# Fitting a nanobody to a Bacteroidales mobile domain

A helical glycine, with no side chain to cover its backbone, marks the binding site on this target, a PEP-utilising enzyme mobile domain-containing protein from Bacteroidales. All structures and binding changes here come from a computer model's assessment of each variant's interface, not from measurement.

Target: MTVRGTGVRGFAKGRAFVVRDCGQRNPFEDIPPGSILVAERLSLSDSTLIDFRNIVGLVVCEEDADGQVCVLAKGIGVPAIVGISDCLKEIVTGDRLLIWNLDVLVNPDLDTTIAYEKARSESDTQLSLNLPHSTYY

Starting nanobody: QLQLVESGGGLVQAGGSLRLSCTASGRAIFLGWFRQGPGKEREFVALIFVSDGHTYYADSVKGRFTISRDNAKNTLYLQMNSLKSEDTAVYYCAAFSAGTPDEPSGYYWGKGTRVTVSS

Numbering is sequential along each chain and follows no antibody scheme. Each mutant is made from and compared with the incumbent, the best design so far.

## Mutant 1

Q: What happens on changing tyrosine 107 to aspartate in the nanobody's CDR3 loop?

A: The mutant ranks far lower and is dropped. Tyr107 lies against target Ser47 and Thr48 and hydrogen-bonds to Ser47. A short, charged aspartate probably cannot cover that surface, though the mutant cannot be placed reliably.

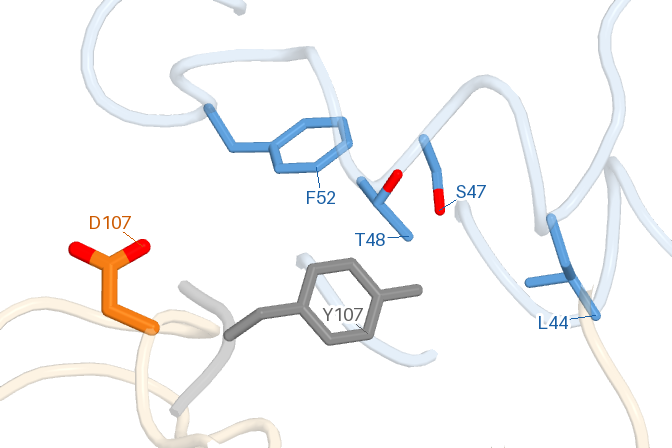
Tyrosine 107 (old side chain, gray) to aspartate (new, orange), laid onto the earlier pose, with target Leu44, Ser47, Thr48 and Phe52 (blue). Dashes in these pictures mark polar contacts in a single prediction; the text counts only contacts that most of the models share.

## Mutant 2

Q: What about isoleucine 29 to phenylalanine in CDR1, with serine 97 to arginine and serine 105 to alanine in CDR3?

A: Together they are predicted to stabilize the complex greatly, and all are kept. Ile29 touches target Gly75, while Phe29 also reaches Lys74. Position 97 makes no consistent contact, and position 105 shifts from grazing target Arg53 to grazing Phe52, Gly75 and Ile76. A flat ring may suit the exposed backbone at the glycine, but no substitution can be credited alone.

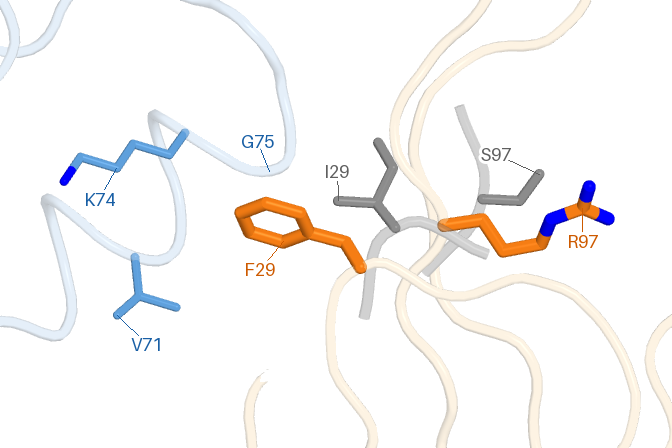
Isoleucine 29 to phenylalanine and serine 97 to arginine, with target Val71, Lys74 and Gly75.

## Mutant 3

Q: How does phenylalanine 30 to methionine fare in CDR1?

A: It is expected to be a much weaker binder, so Phe30 stays. The ring rests on target Val71, whereas the mutant has no dependable pose. Flexible methionine may support the loop less well.

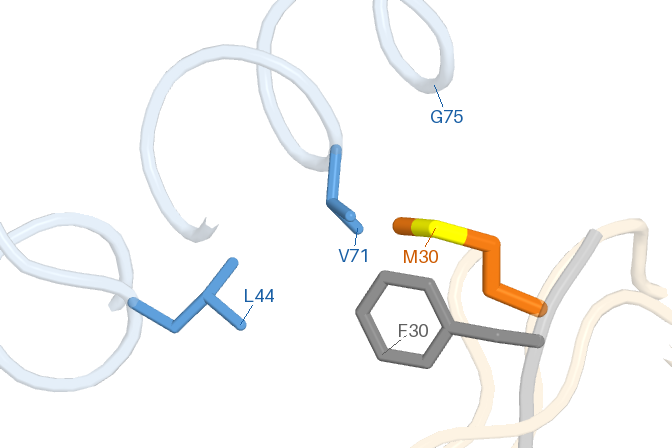
Phenylalanine 30 to methionine, with target Leu44, Val71 and Gly75.

## Mutant 4

Q: What does glycine 106 to serine do in CDR3?

A: It ranks higher and becomes the incumbent. Both residues only brush target Phe52, so contacts do not explain the gain. Serine may limit the loop's flexibility.

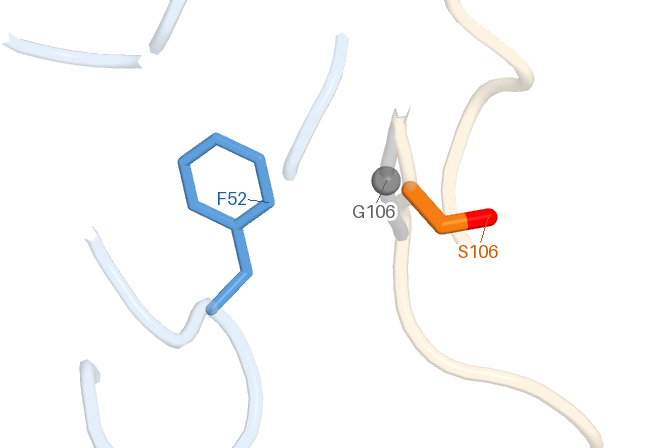
Glycine 106 to serine, with target Phe52.

## Mutant 5

Q: What follows from phenylalanine 30 to asparagine, tyrosine 56 to methionine at CDR2's edge, and proline 104 to aspartate in CDR3?

A: The set is predicted to destabilize the complex severely and is discarded. In the incumbent, Phe30 meets target Val71, Tyr56 skims Asp66 and Pro104 leans on Arg53. The mutant's placement is uncertain. Losing the Phe30 ring is a plausible cause, given mutant 3.

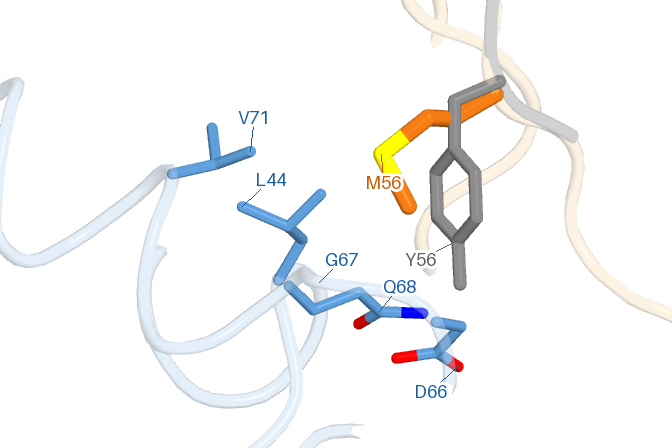
Tyrosine 56 to methionine, laid onto the earlier pose, with target Asp66, Gly67, Gln68 and Val71.

## Mutant 6

Q: How does phenylalanine 49 to valine fare in CDR2?

A: It is expected to be a stronger binder and is carried forward. Phe49 presses on target Val71, which Val49 hardly reaches. Binder Leu47 gains contact with target Leu44, while binder Phe30 leaves Val71. The smaller side chain may let its neighbours settle more comfortably.

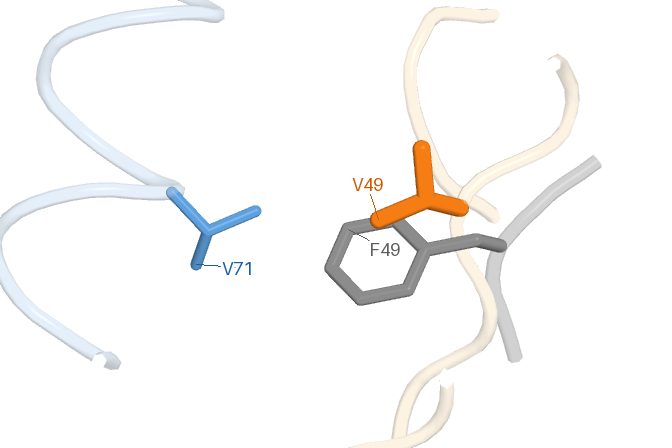
Phenylalanine 49 to valine, with target Val71.

## Mutant 7

Q: What about alanine 28 to isoleucine and phenylalanine 29 to methionine in CDR1, plus serine 106 to asparagine?

A: The mutant ranks far lower, and the incumbent stands. Of the replaced residues, only Phe29 engages the target steadily, at Val71, Lys74 and Gly75. Losing that ring is the likeliest cause, but there is no trustworthy mutant pose to check.

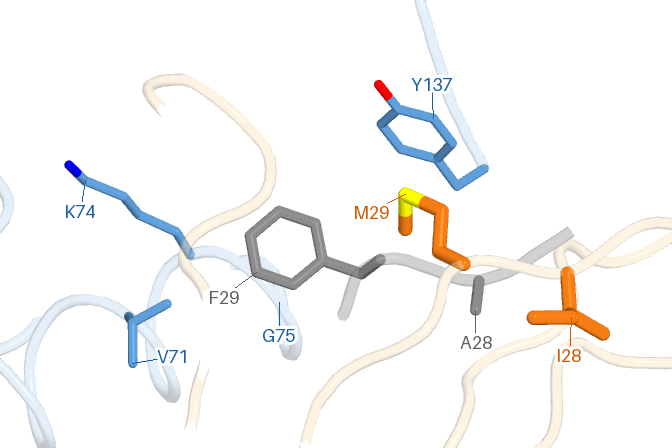
Phenylalanine 29 to methionine and alanine 28 to isoleucine, laid onto the earlier pose, with target Val71, Lys74, Gly75 and Tyr137.

## Mutant 8

Q: What does proline 104 to alanine do?

A: It ranks about level and is not adopted. Both residues lie against target Arg53, so this contact apparently does not need proline's ring.

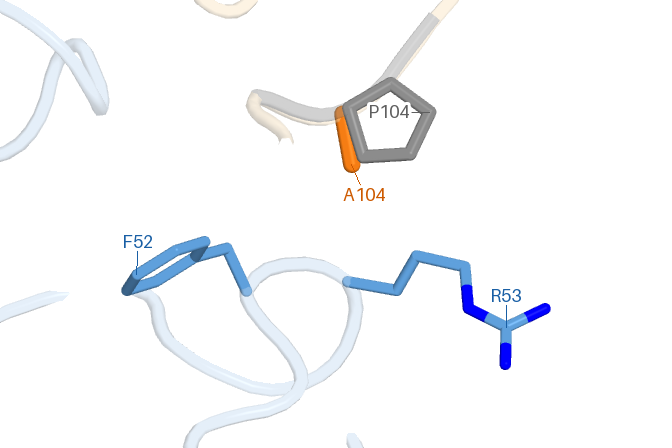
Proline 104 to alanine, with target Phe52 and Arg53.

## Mutant 9

Q: What follows from histidine 54 to threonine in CDR2, with phenylalanine 96 to leucine and glycine 99 to arginine in CDR3?

A: Predicted stability is about the same, so the incumbent remains. Position 54 has no lasting contact either way. Leu96 keeps target Phe52 and Gly75 and trades Leu72 for Ile76. Gly99's backbone hydrogen bond with target Gly75 gives way to one from Arg99 to the backbone of target Gly77. These exchanges may roughly balance.

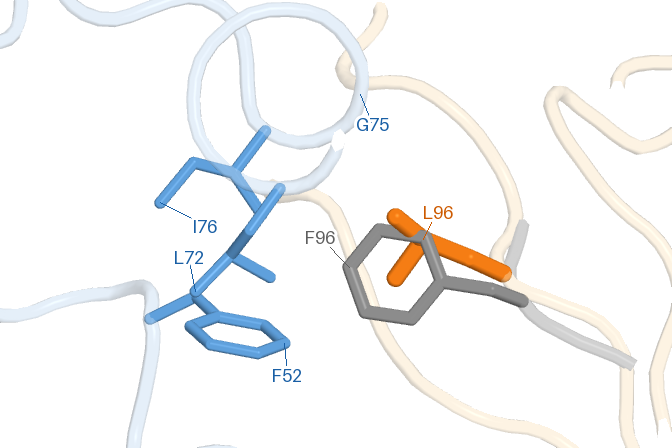
Phenylalanine 96 to leucine, with target Phe52, Leu72, Gly75 and Ile76.

## Mutant 10

Q: How does tyrosine 56 to leucine fare?

A: It is expected to bind about equally well, and Tyr56 stays. Tyrosine covers target Asp66, Gly67 and Val71, while leucine covers Gln68 and Val71. Nonpolar contact with the valine may be enough here.

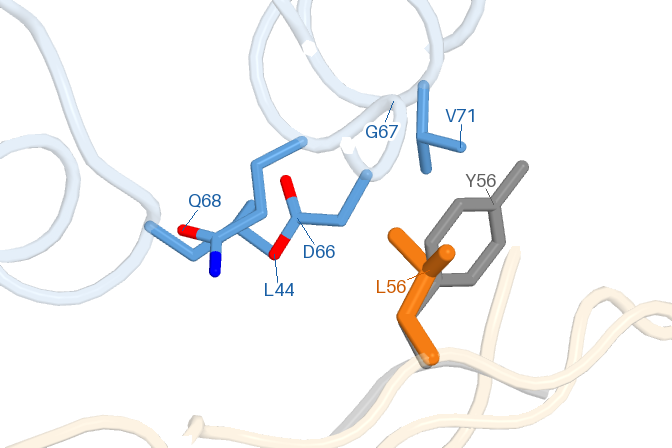
Tyrosine 56 to leucine, with target Asp66, Gly67, Gln68 and Val71.

## Mutant 11

Q: What happens on changing glycine 99 to proline?

A: The ranking hardly moves, so glycine is retained. Proline, which has no backbone NH, loses the hydrogen bond with target Gly75 but rests against Ile76, perhaps in compensation.

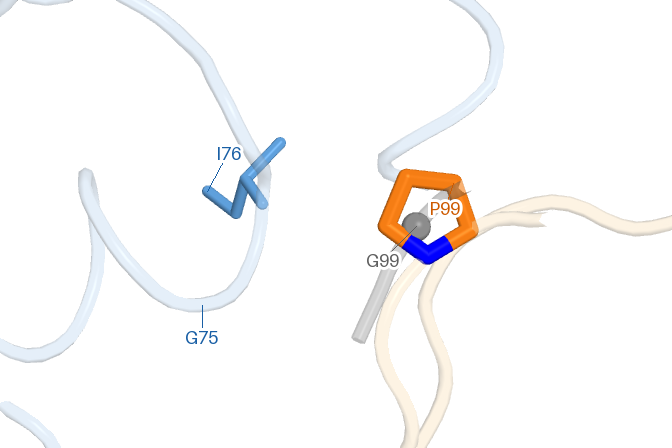
Glycine 99 to proline, with target Gly75 and Ile76.

## Mutant 12

Q: What about arginine 27 to phenylalanine in CDR1, with phenylalanine 29 to glutamine and tyrosine 56 to asparagine?

A: They are predicted to destabilize the complex and are dropped. Position 27 loses a faint contact with target Tyr137. Gln29 keeps target Gly75 but loses Val71 and Lys74, and Asn56 swaps tyrosine's packing for a hydrogen bond to the backbone of target Asp66. Binder Gly99 also loses its hydrogen bond. Polar amides probably cover the surface around Val71 less well than rings do, though their separate effects are unknown.

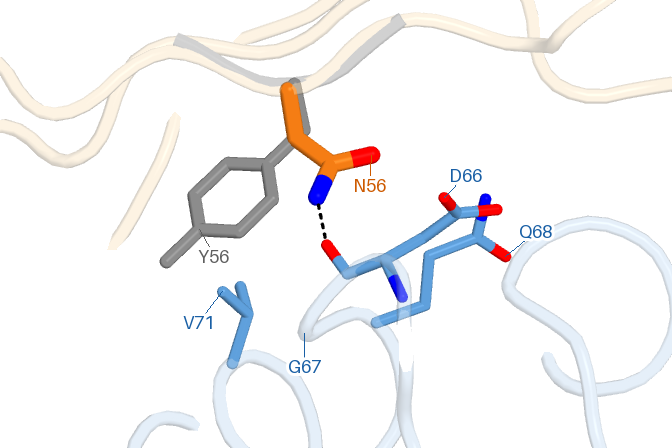
Tyrosine 56 to asparagine, with target Asp66, Gly67, Gln68 and Val71.

## Mutant 13

Q: What does proline 104 to tryptophan do?

A: It ranks alongside the incumbent without replacing it. Trp104 keeps target Arg53 and adds Pro132 and His133. These lie near the chain's end, which may be too mobile to reward extra contact.

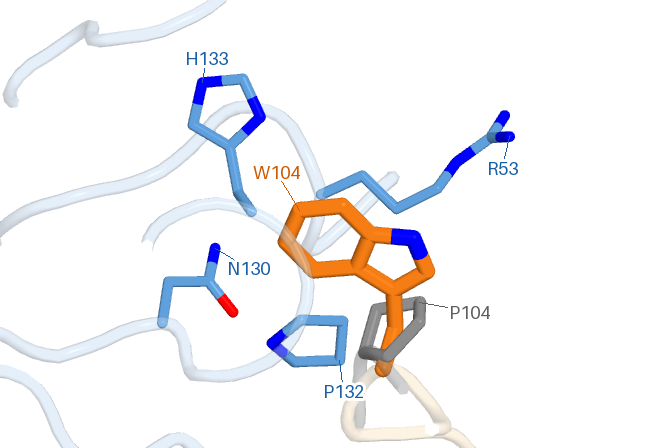
Proline 104 to tryptophan, with target Arg53, Asn130, Pro132 and His133.

## Mutant 14

Q: How does serine 106 to lysine fare?

A: Expected binding is essentially unchanged, and serine stays. Neither residue holds a contact with the target, so the added charge probably faces solvent.

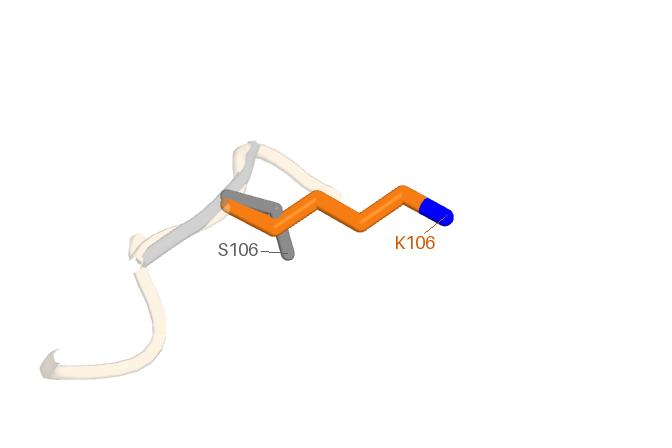
Serine 106 to lysine, with no target residue near enough to draw.

## Mutant 15

Q: What does glycine 99 to arginine do by itself?

A: The complex is predicted to be about as stable, and the incumbent is kept. Arg99 gives up the backbone hydrogen bond and only skims target Gly75 through Val78. As with proline, that bond appears dispensable.

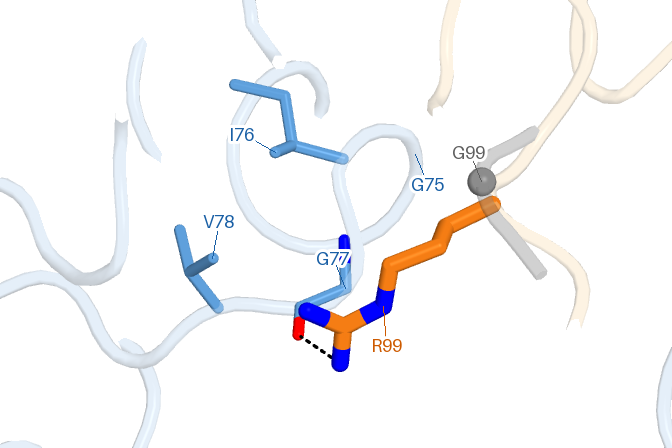
Glycine 99 to arginine, with target Gly75, Ile76, Gly77 and Val78.

## Mutant 16

Q: What follows from arginine 27 to methionine, phenylalanine 29 to tyrosine and phenylalanine 96 to tryptophan?

A: The mutant ranks far lower and is discarded. Met27 makes no consistent contact, and Tyr29 keeps target Lys74 and Gly75 but loses Val71. Trp96 adds target Ile76 and a hydrogen bond to Gly75's backbone. Meanwhile, binder Gly99 loses its bond and binder Ala105 leaves target Phe52 and Ile76. The larger side chains may displace their neighbours, but none is tested alone.

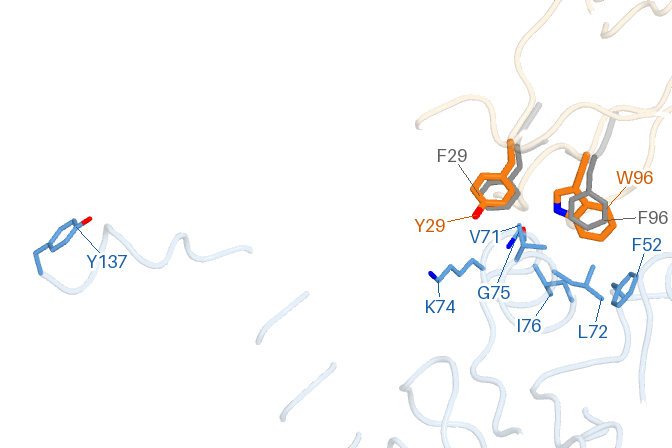
Phenylalanine 96 to tryptophan and phenylalanine 29 to tyrosine, with target Phe52, Val71, Leu72, Lys74, Gly75 and Ile76.

## What the predictions favor

Mutant 6 is the best design and ranks far above the start. It carries Phe29, Val49, Arg97, Ala105 and Ser106.

Final nanobody: QLQLVESGGGLVQAGGSLRLSCTASGRAFFLGWFRQGPGKEREFVALIVVSDGHTYYADSVKGRFTISRDNAKNTLYLQMNSLKSEDTAVYYCAAFRAGTPDEPASYYWGKGTRVTVSS

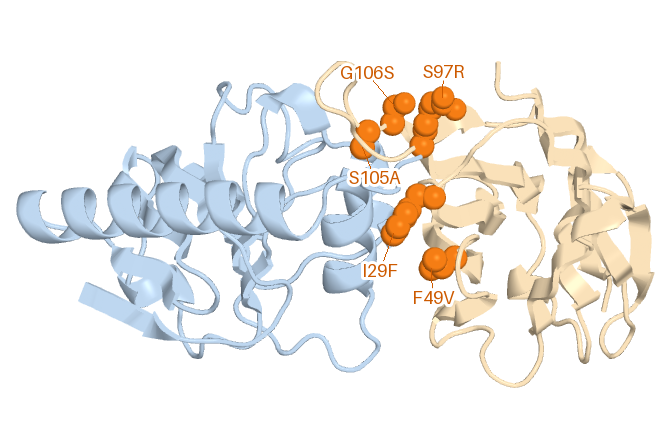
The final complex, with the target pale blue, the binder pale orange and side chains that differ from the start as orange spheres.

The predictions favor close, largely nonpolar coverage of the target's helices. Binder Phe29 and Phe96 meet at target Gly75, with Ala105 nearby against Phe52 and Ile76. Binder Tyr107 both packs and hydrogen-bonds at target Ser47. In the nanobody's framework, Phe34 and Trp109 cover target Thr48, and Phe44 and Leu47 cover Leu44, although these positions are never varied.

On the binder, the preferred pattern is phenylalanine at 29 and 30, the smaller valine at 49, tyrosine or leucine at 56, serine over glycine at 106, and tyrosine at 107. Position 96 suits phenylalanine, with leucine tolerated in one combination. Positions 99 and 104 accept quite different side chains without gain, as 106 accepts lysine.

The predictions argue against aspartate at 107 and methionine at 30. Less certainly, because the evidence comes from combined substitutions, they also disfavor removing the ring at 29, placing polar amides at 29 and 56, and enlarging 29 and 96 together.